The target is the beta-like region of a DNA polymerase from Methanospirillum hungatei.

Target sequence: MYVKNIQEIPLNNSRIKDAIERYLTLIRKKYEDRIEEFILYGSVARSENNEKSDVNLLTIGTDDSCEVEFDIIGLSFDVFMETGIDISPKYRSRKQFDEYCSFSFLQNVIHDGVRIA

Starting minibinder: MEYKSEFLTEYKLRLIVEGKEFIFELQPSGIVFMFYDGELVGATKMNPKFSKQYLIYSAIKENFEKILEILQ

The two are predicted to dock like this:
């Protein structure tokens, strides 16, 4: 499933949508066009979440360095402090994503995920 | 809520929340200790397959109710 706007995600919980939107805003502000897409996956993407579920988000970007993953973990913590919503970030470069996309983890992310441009 | 965080080393983070200082320290075993005012006030076992940064931030989130209790 592809959405252009986080608010189009079929979730009833507006607090989760607002937290995701804040998180994406922070990442895009710092990295701008070096971010290609985001994928919401896991129980929230399947609408199987409870109040203790984290929000799983994969960020796909152009950078191959670990600095992006370091930064997005810190940004997800900032969102937690602002909203109480626990975002669990993962980062893959486009190259890493394409290389490992046949493995079971990324196949599940692609199959069940909501892709956000 | 006012906060700031700073990694002192790869294994140790200083968190200040509302003027109170907490230290989170990742052990080789994967346990993260939480200290307040020099005293051990929490310990959280984390899954060591994640990065050190992720483990420390996750331990903060898991212990956040305890932090709020201390702030009161």
């Amino acid at each position: 499933m592809y959405v252009k706007n986080i608010q189009e995600i079929p979730l009833n919980n507006s607090r989760i949508k607002d937290a995701i939107e804040r998180y994406l805003t922070l990442i895009r502000k710092k990295y701008e066009d070096r971010i290609e897409e985001f994928i919401l996956y896991g129980s929230v993407a399947r609408s199987e979440n409870n109040e203790k579920s984290d929000v799983n988000l994969l960020t796909i970007g152009t950078d191959d360095s670990c600095e992006v993953e370091f930064d997005i973990i810190g940004l997800s913590f900032d969102v937690f402090m602002e909203t109480g919503i626990d975002i669990s970030p993962k980062y893959r470069s486009r190259k890493q994503f394409d290389e490992y996309c046949s493995f079971s983890f990324l196949q599940n992310v692609i199959h069940d995920g909501v892709r956000i441009a | 809520m006012e906060y700031k965080s700073e990694f002192l080393t790869e294994y140790k983070l200083r968190l200040i929340v509302e003027g109170k200082e907490f230290i989170f320290e990742l052990q080789p075993s994967g346990i993260v200790f939480m200290f307040y005012d020099g005293e051990l006030v929490g310990a959280t076992k984390m899954n060591p397959k994640f990065s050190k940064q992720y483990l420390i931030y996750s331990a903060i989130k898991e212990n956040f109710e305890k932090i709020l209790e201390i702030l009161q």

All structures and binding outcomes here are computed predictions, not laboratory measurements.

The first round makes Y3→F + K61→Y. The binder's Y3 lies against target F77 and M81 and hydrogen-bonds to D78, while K61 touches target F77 and F80 and forms a salt bridge with D86. The variant is predicted to bind much more weakly and is dropped. It has no reliable placement, perhaps because it gives up polar partners for both aspartates.

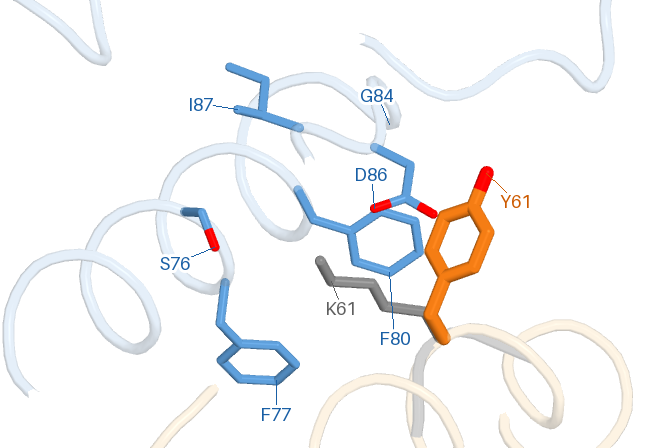
K61→Y, laid onto the earlier pose near target F77, F80 and D86, with the old side chain gray, the new orange and the target blue. These views use one predicted model apiece and draw its polar contacts as dashes; the description keeps to bonds found in a majority of the models.

Next comes G42→E + K52→R + Q53→V + E69→K. Of these binder residues, only the helical Q53 holds the target, touching F70 and I73 and hydrogen-bonding to the F70 backbone. Predicted affinity increases, and all four edits are kept. V53 retains the nonpolar contacts without the hydrogen bond, and R52 now reaches F70. Better coverage of this hydrophobic patch may be responsible, though no edit is tested alone.

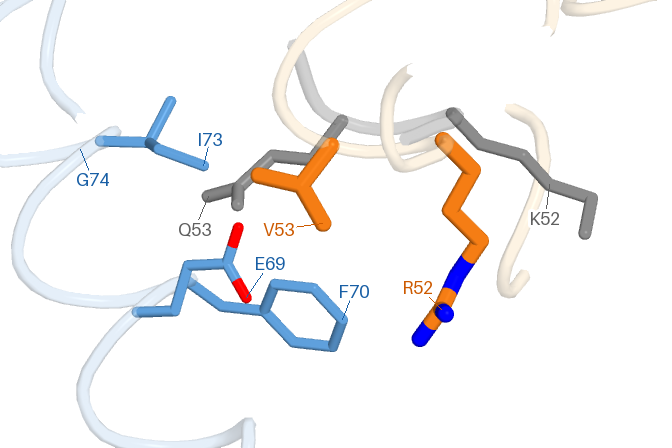
Q53→V and K52→R beside target F70 and I73.

R52→F + Y54→N + I60→Y alters the binder helix, where R52 meets target F70, I60 meets F77, and Y54 touches I73 and P89 and hydrogen-bonds to S88. The set is computed to be strongly unfavorable. No dependable complex emerges; asparagine may be too short to replace Y54, or tyrosine too bulky at 60.

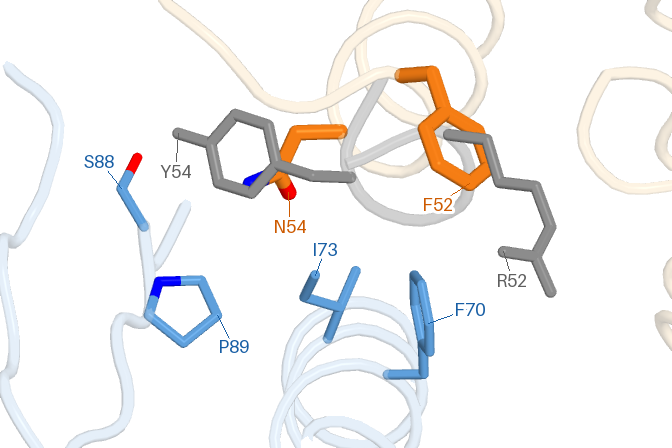
Y54→N and R52→F with target F70, I73, S88 and P89.

In E18→K + S51→E + R52→P + V53→H, the binder's E18 makes no lasting contact, S51 grazes target F70 and I73, R52 touches F70, and V53 touches both. This design is predicted to bind more weakly than the best design so far. H53 keeps its neighbors and Y3 gains contact with target D78, but positions 51 and 52 disengage, which probably leaves F70 less covered.

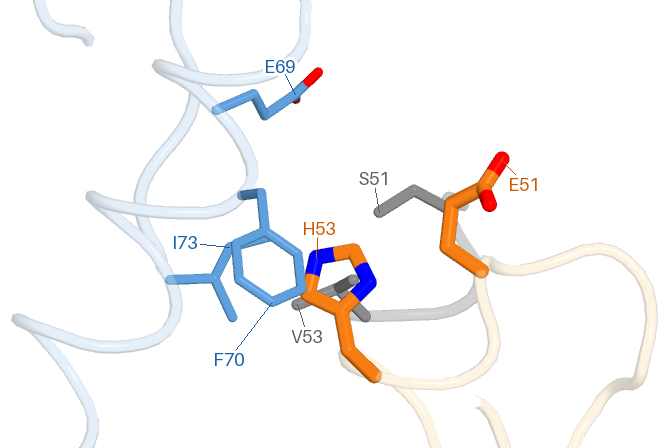
V53→H and S51→E near target E69, F70 and I73.

The following round, S5→A + E42→M + P48→K + F64→V, changes three noncontacting binder residues and the helical F64, which rests on target F80 and M81. Predicted affinity decreases. V64 reaches only F80, while binder L15 loses target F77 and K61 loses its close fit against D86. Valine may be too short here, although the other edits could contribute.

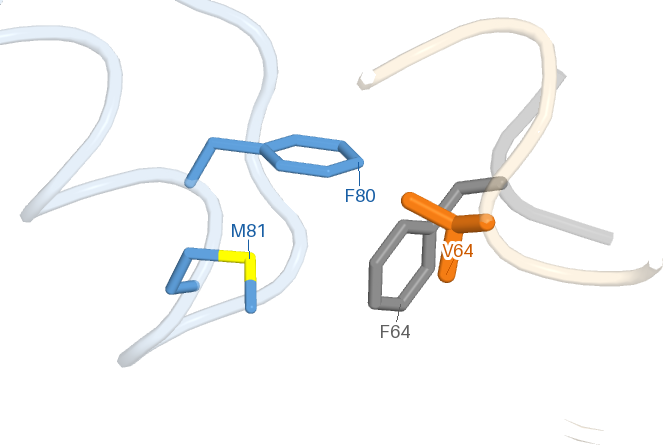
F64→V beside target F80 and M81.

Y3→F + V53→L edits the strand residue contacting target F77, D78 and M81 and the helix residue covering F70 and I73. The pair is predicted to be strongly deleterious. F3 touches D78 and M81, but loses F77 and has no hydroxyl for the hydrogen bond. L53 keeps only F70, and binder R52 and Y54 lose F70 and I73, respectively. Either edit could be unsettling the interface.

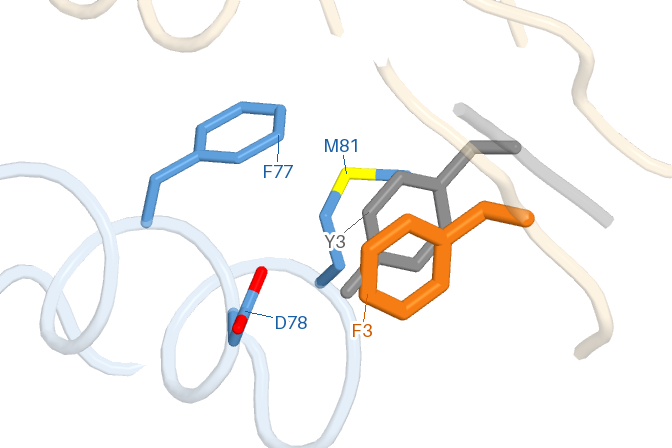
Y3→F with target F77, D78 and M81.

F64→K replaces only the binder ring lying on target F80 and M81. Predicted affinity falls sharply. Lysine touches F80 but not M81, and the binder's R52 and K61 lose close contact with target F70 and D86. A charged side chain likely suits this nonpolar surface poorly.

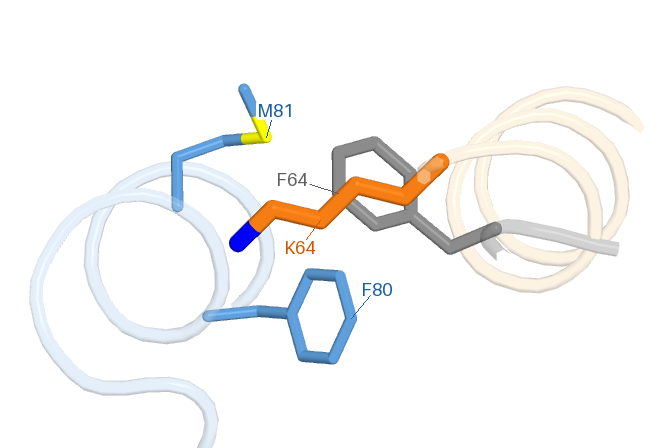
F64→K beside target F80 and M81.

M1→F + L15→W + Y54→V + F64→I changes binder residues touching target M81 (M1), F77 (L15), I73, S88 and P89 (Y54), and F80 and M81 (F64). The result is computed to be highly unfavorable. The model cannot place this binder with certainty, so the cause is unclear, though valine cannot supply Y54's hydrogen bond.

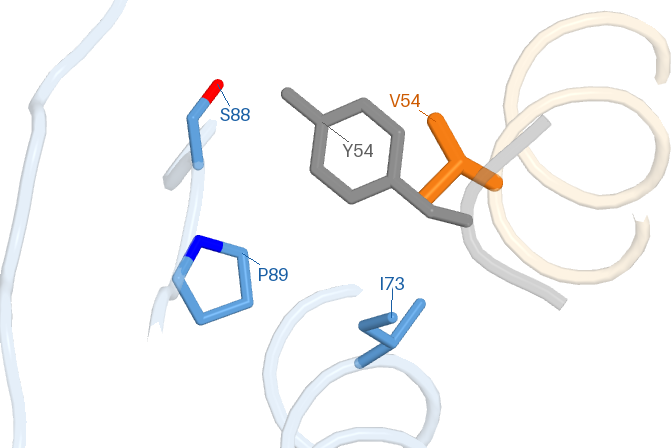
Y54→V with target I73, S88 and P89.

In F50→Y + Y57→A + F64→W, the binder's F50 only brushes target K90, Y57 spans I73, G74 and F77, and F64 covers F80 and M81. Binding is predicted to be far weaker, with no trustworthy pose. Glycine leaves room on a helix surface for a ring to lie flat, so alanine at 57 may leave a gap over G74; tryptophan may also crowd position 64.

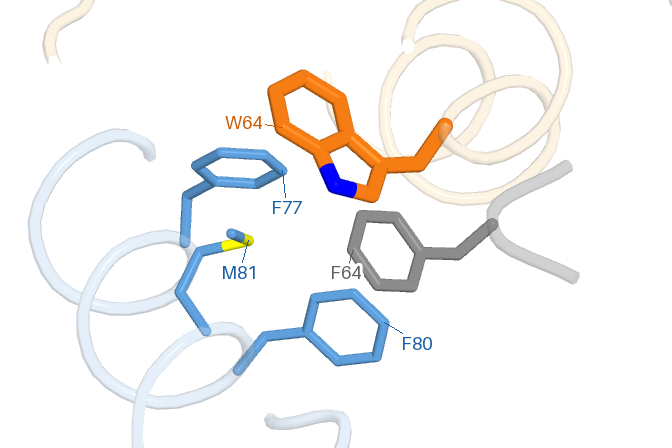
F64→W near target F77, F80 and M81.

Y3→E + V53→L again changes the binder's partner for target F77, D78 and M81, along with its valine over F70 and I73. Predicted affinity drops steeply. The pose is uncertain, but glutamate would plausibly repel D78 and cover the nonpolar neighbors poorly.

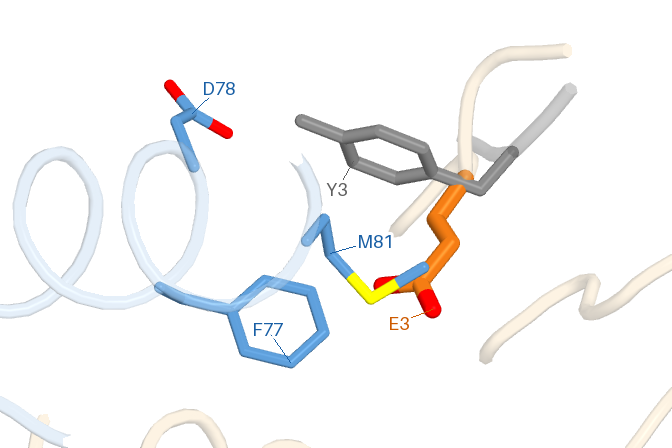
Y3→E, laid onto the earlier pose, with target F77, D78 and M81.

Y3→K + V53→I + Y57→L edits the same two sites and the binder tyrosine over target I73, G74 and F77. This combination is predicted to be severely deleterious, and no convincing complex forms. Lysine could in principle pair with D78, but that may not offset removing both rings from F77.

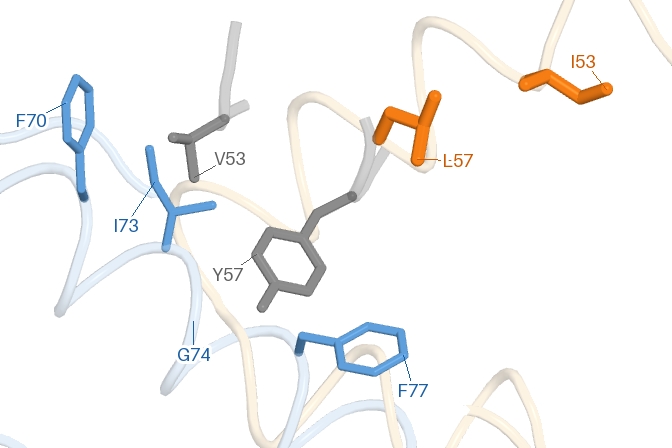
Y57→L and V53→I, laid onto the earlier pose, with target F70, I73, G74 and F77.

Y3→S + Y54→H replaces the binder tyrosines that hydrogen-bond to target D78 and S88. The variant is predicted to bind more weakly. S3 retains only M81, H54 just skims I73, and R52 leaves F70, although binder V17 gains target M81. Both replacements can form hydrogen bonds but seem to lack tyrosine's reach.

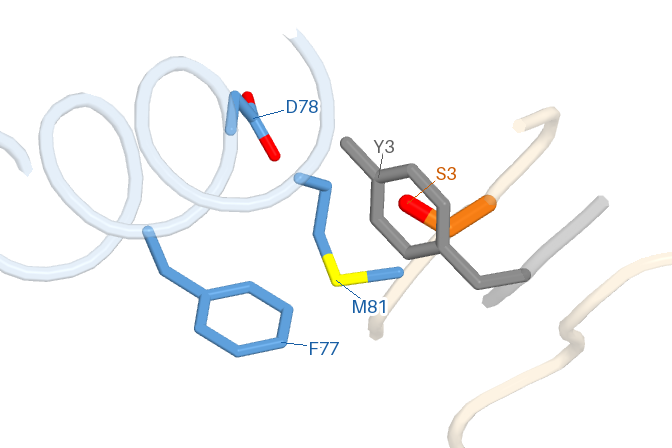
Y3→S with target F77, D78 and M81.

V53→Y + Y54→W enlarges the binder residues facing target F70 and I73 (V53) and I73, S88 and P89 (Y54). The change is computed to be unfavorable. Both rings keep those neighbors, but the S88 hydrogen bond disappears and R52 loses F70. Added bulk apparently does not compensate, and the best design so far remains that of round two.

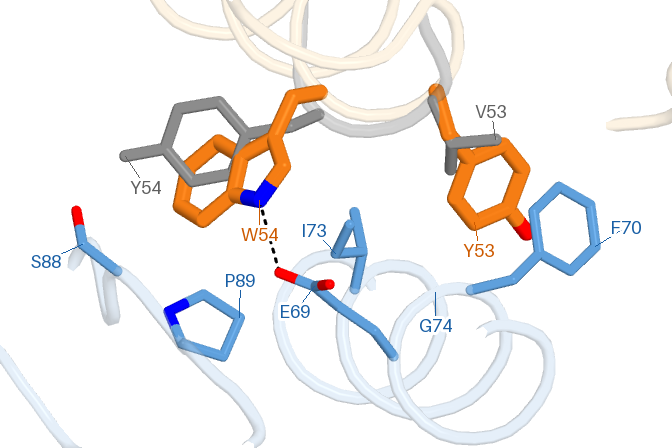
Y54→W and V53→Y with target F70, I73, S88 and P89.

E10→D + P48→L changes two binder loop residues with no persistent hold on the target. The pair is predicted to be beneficial and is carried forward. Neither new residue engages the target, so the contacts do not explain the gain.

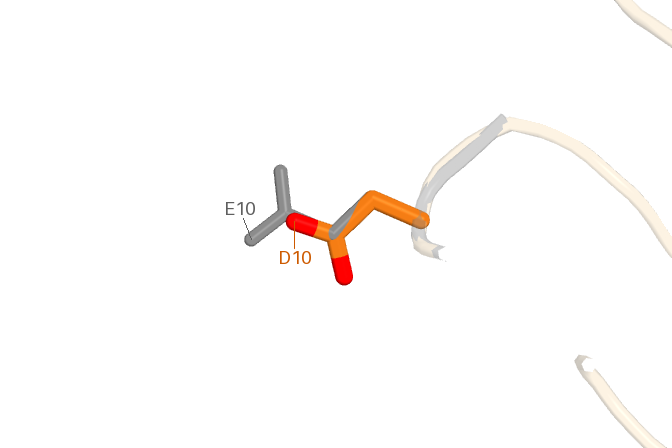
E10→D, with no target residue close enough to be drawn.

F50→R acts alone on the binder loop residue that brushes target K90. The design is predicted to bind more tightly and becomes the best design so far. R50 hydrogen-bonds to the backbone of target P89 and lies along K90. The new bond seems to outweigh having like charges close together.

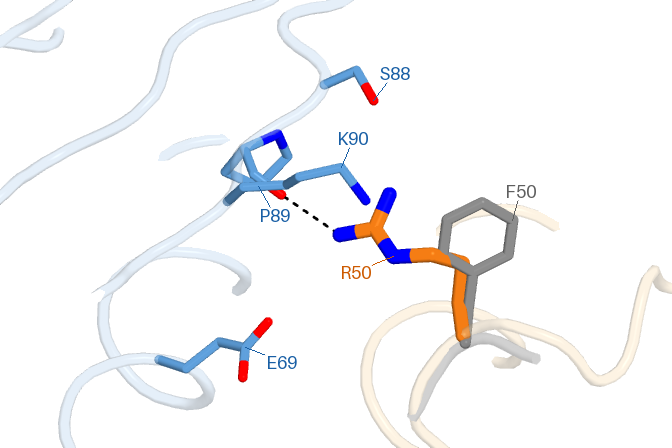
F50→R with target S88, P89 and K90.

G30→N + F33→E + F64→L changes two noncontacting residues in a binder strand and the ring on target F80 and M81. Predicted affinity increases, and the edits are kept. N30 and E33 make no lasting contact, L64 touches only M81, and binder M1 and L15 lose M81 and F77. These losses do not explain the gain, but leucine is evidently tolerated in this combination.

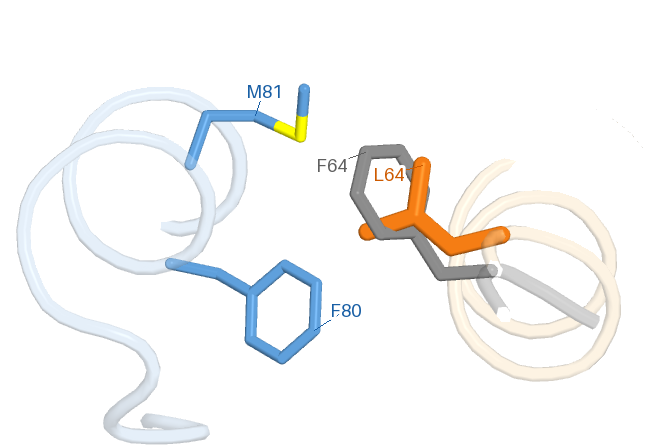
F64→L beside target F80 and M81.

This is the best design overall, predicted to bind much more tightly than the start and with a confidently modelled interface: MEYKSEFLTDYKLRLIVEGKEFIFELQPSNIVEMFYDGELVEATKMNLKRSRVYLIYSAIKENLEKILKILQ

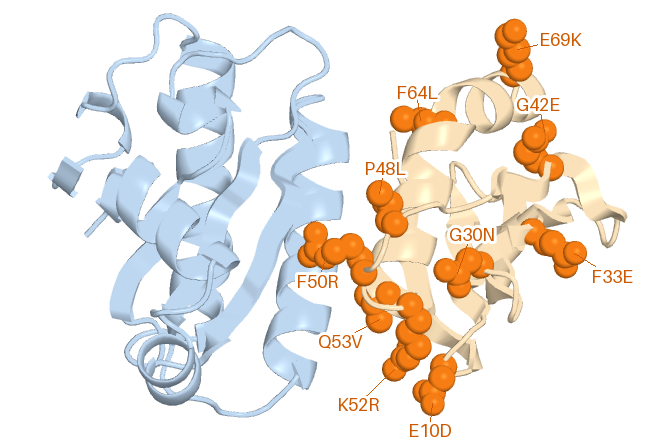
The final complex, with the target pale blue, the binder pale orange and side chains changed from the start as orange spheres.

The predictions favor a binder that covers the target's hydrophobic helix face, from F70 and I73 to F77, F80 and M81. The binder's helix supplies R52 and a compact V53 at F70, Y57 over G74, I60 on F77, and a nonpolar leucine or phenylalanine at 64 against M81. Around that face they favor long side chains with polar tips: Y3 for target D78, Y54 for S88, K61 for D86, and R50 for the P89 backbone and, in the final model, S88.

They disfavor lysine at 64, and every variant replacing Y3, Y54 or Y57, or exchanging V53 for something larger, is predicted to bind more weakly. Those replacements always come with other edits, so only the preference for R50 over phenylalanine and the penalty for K64 are established in isolation by the predictions.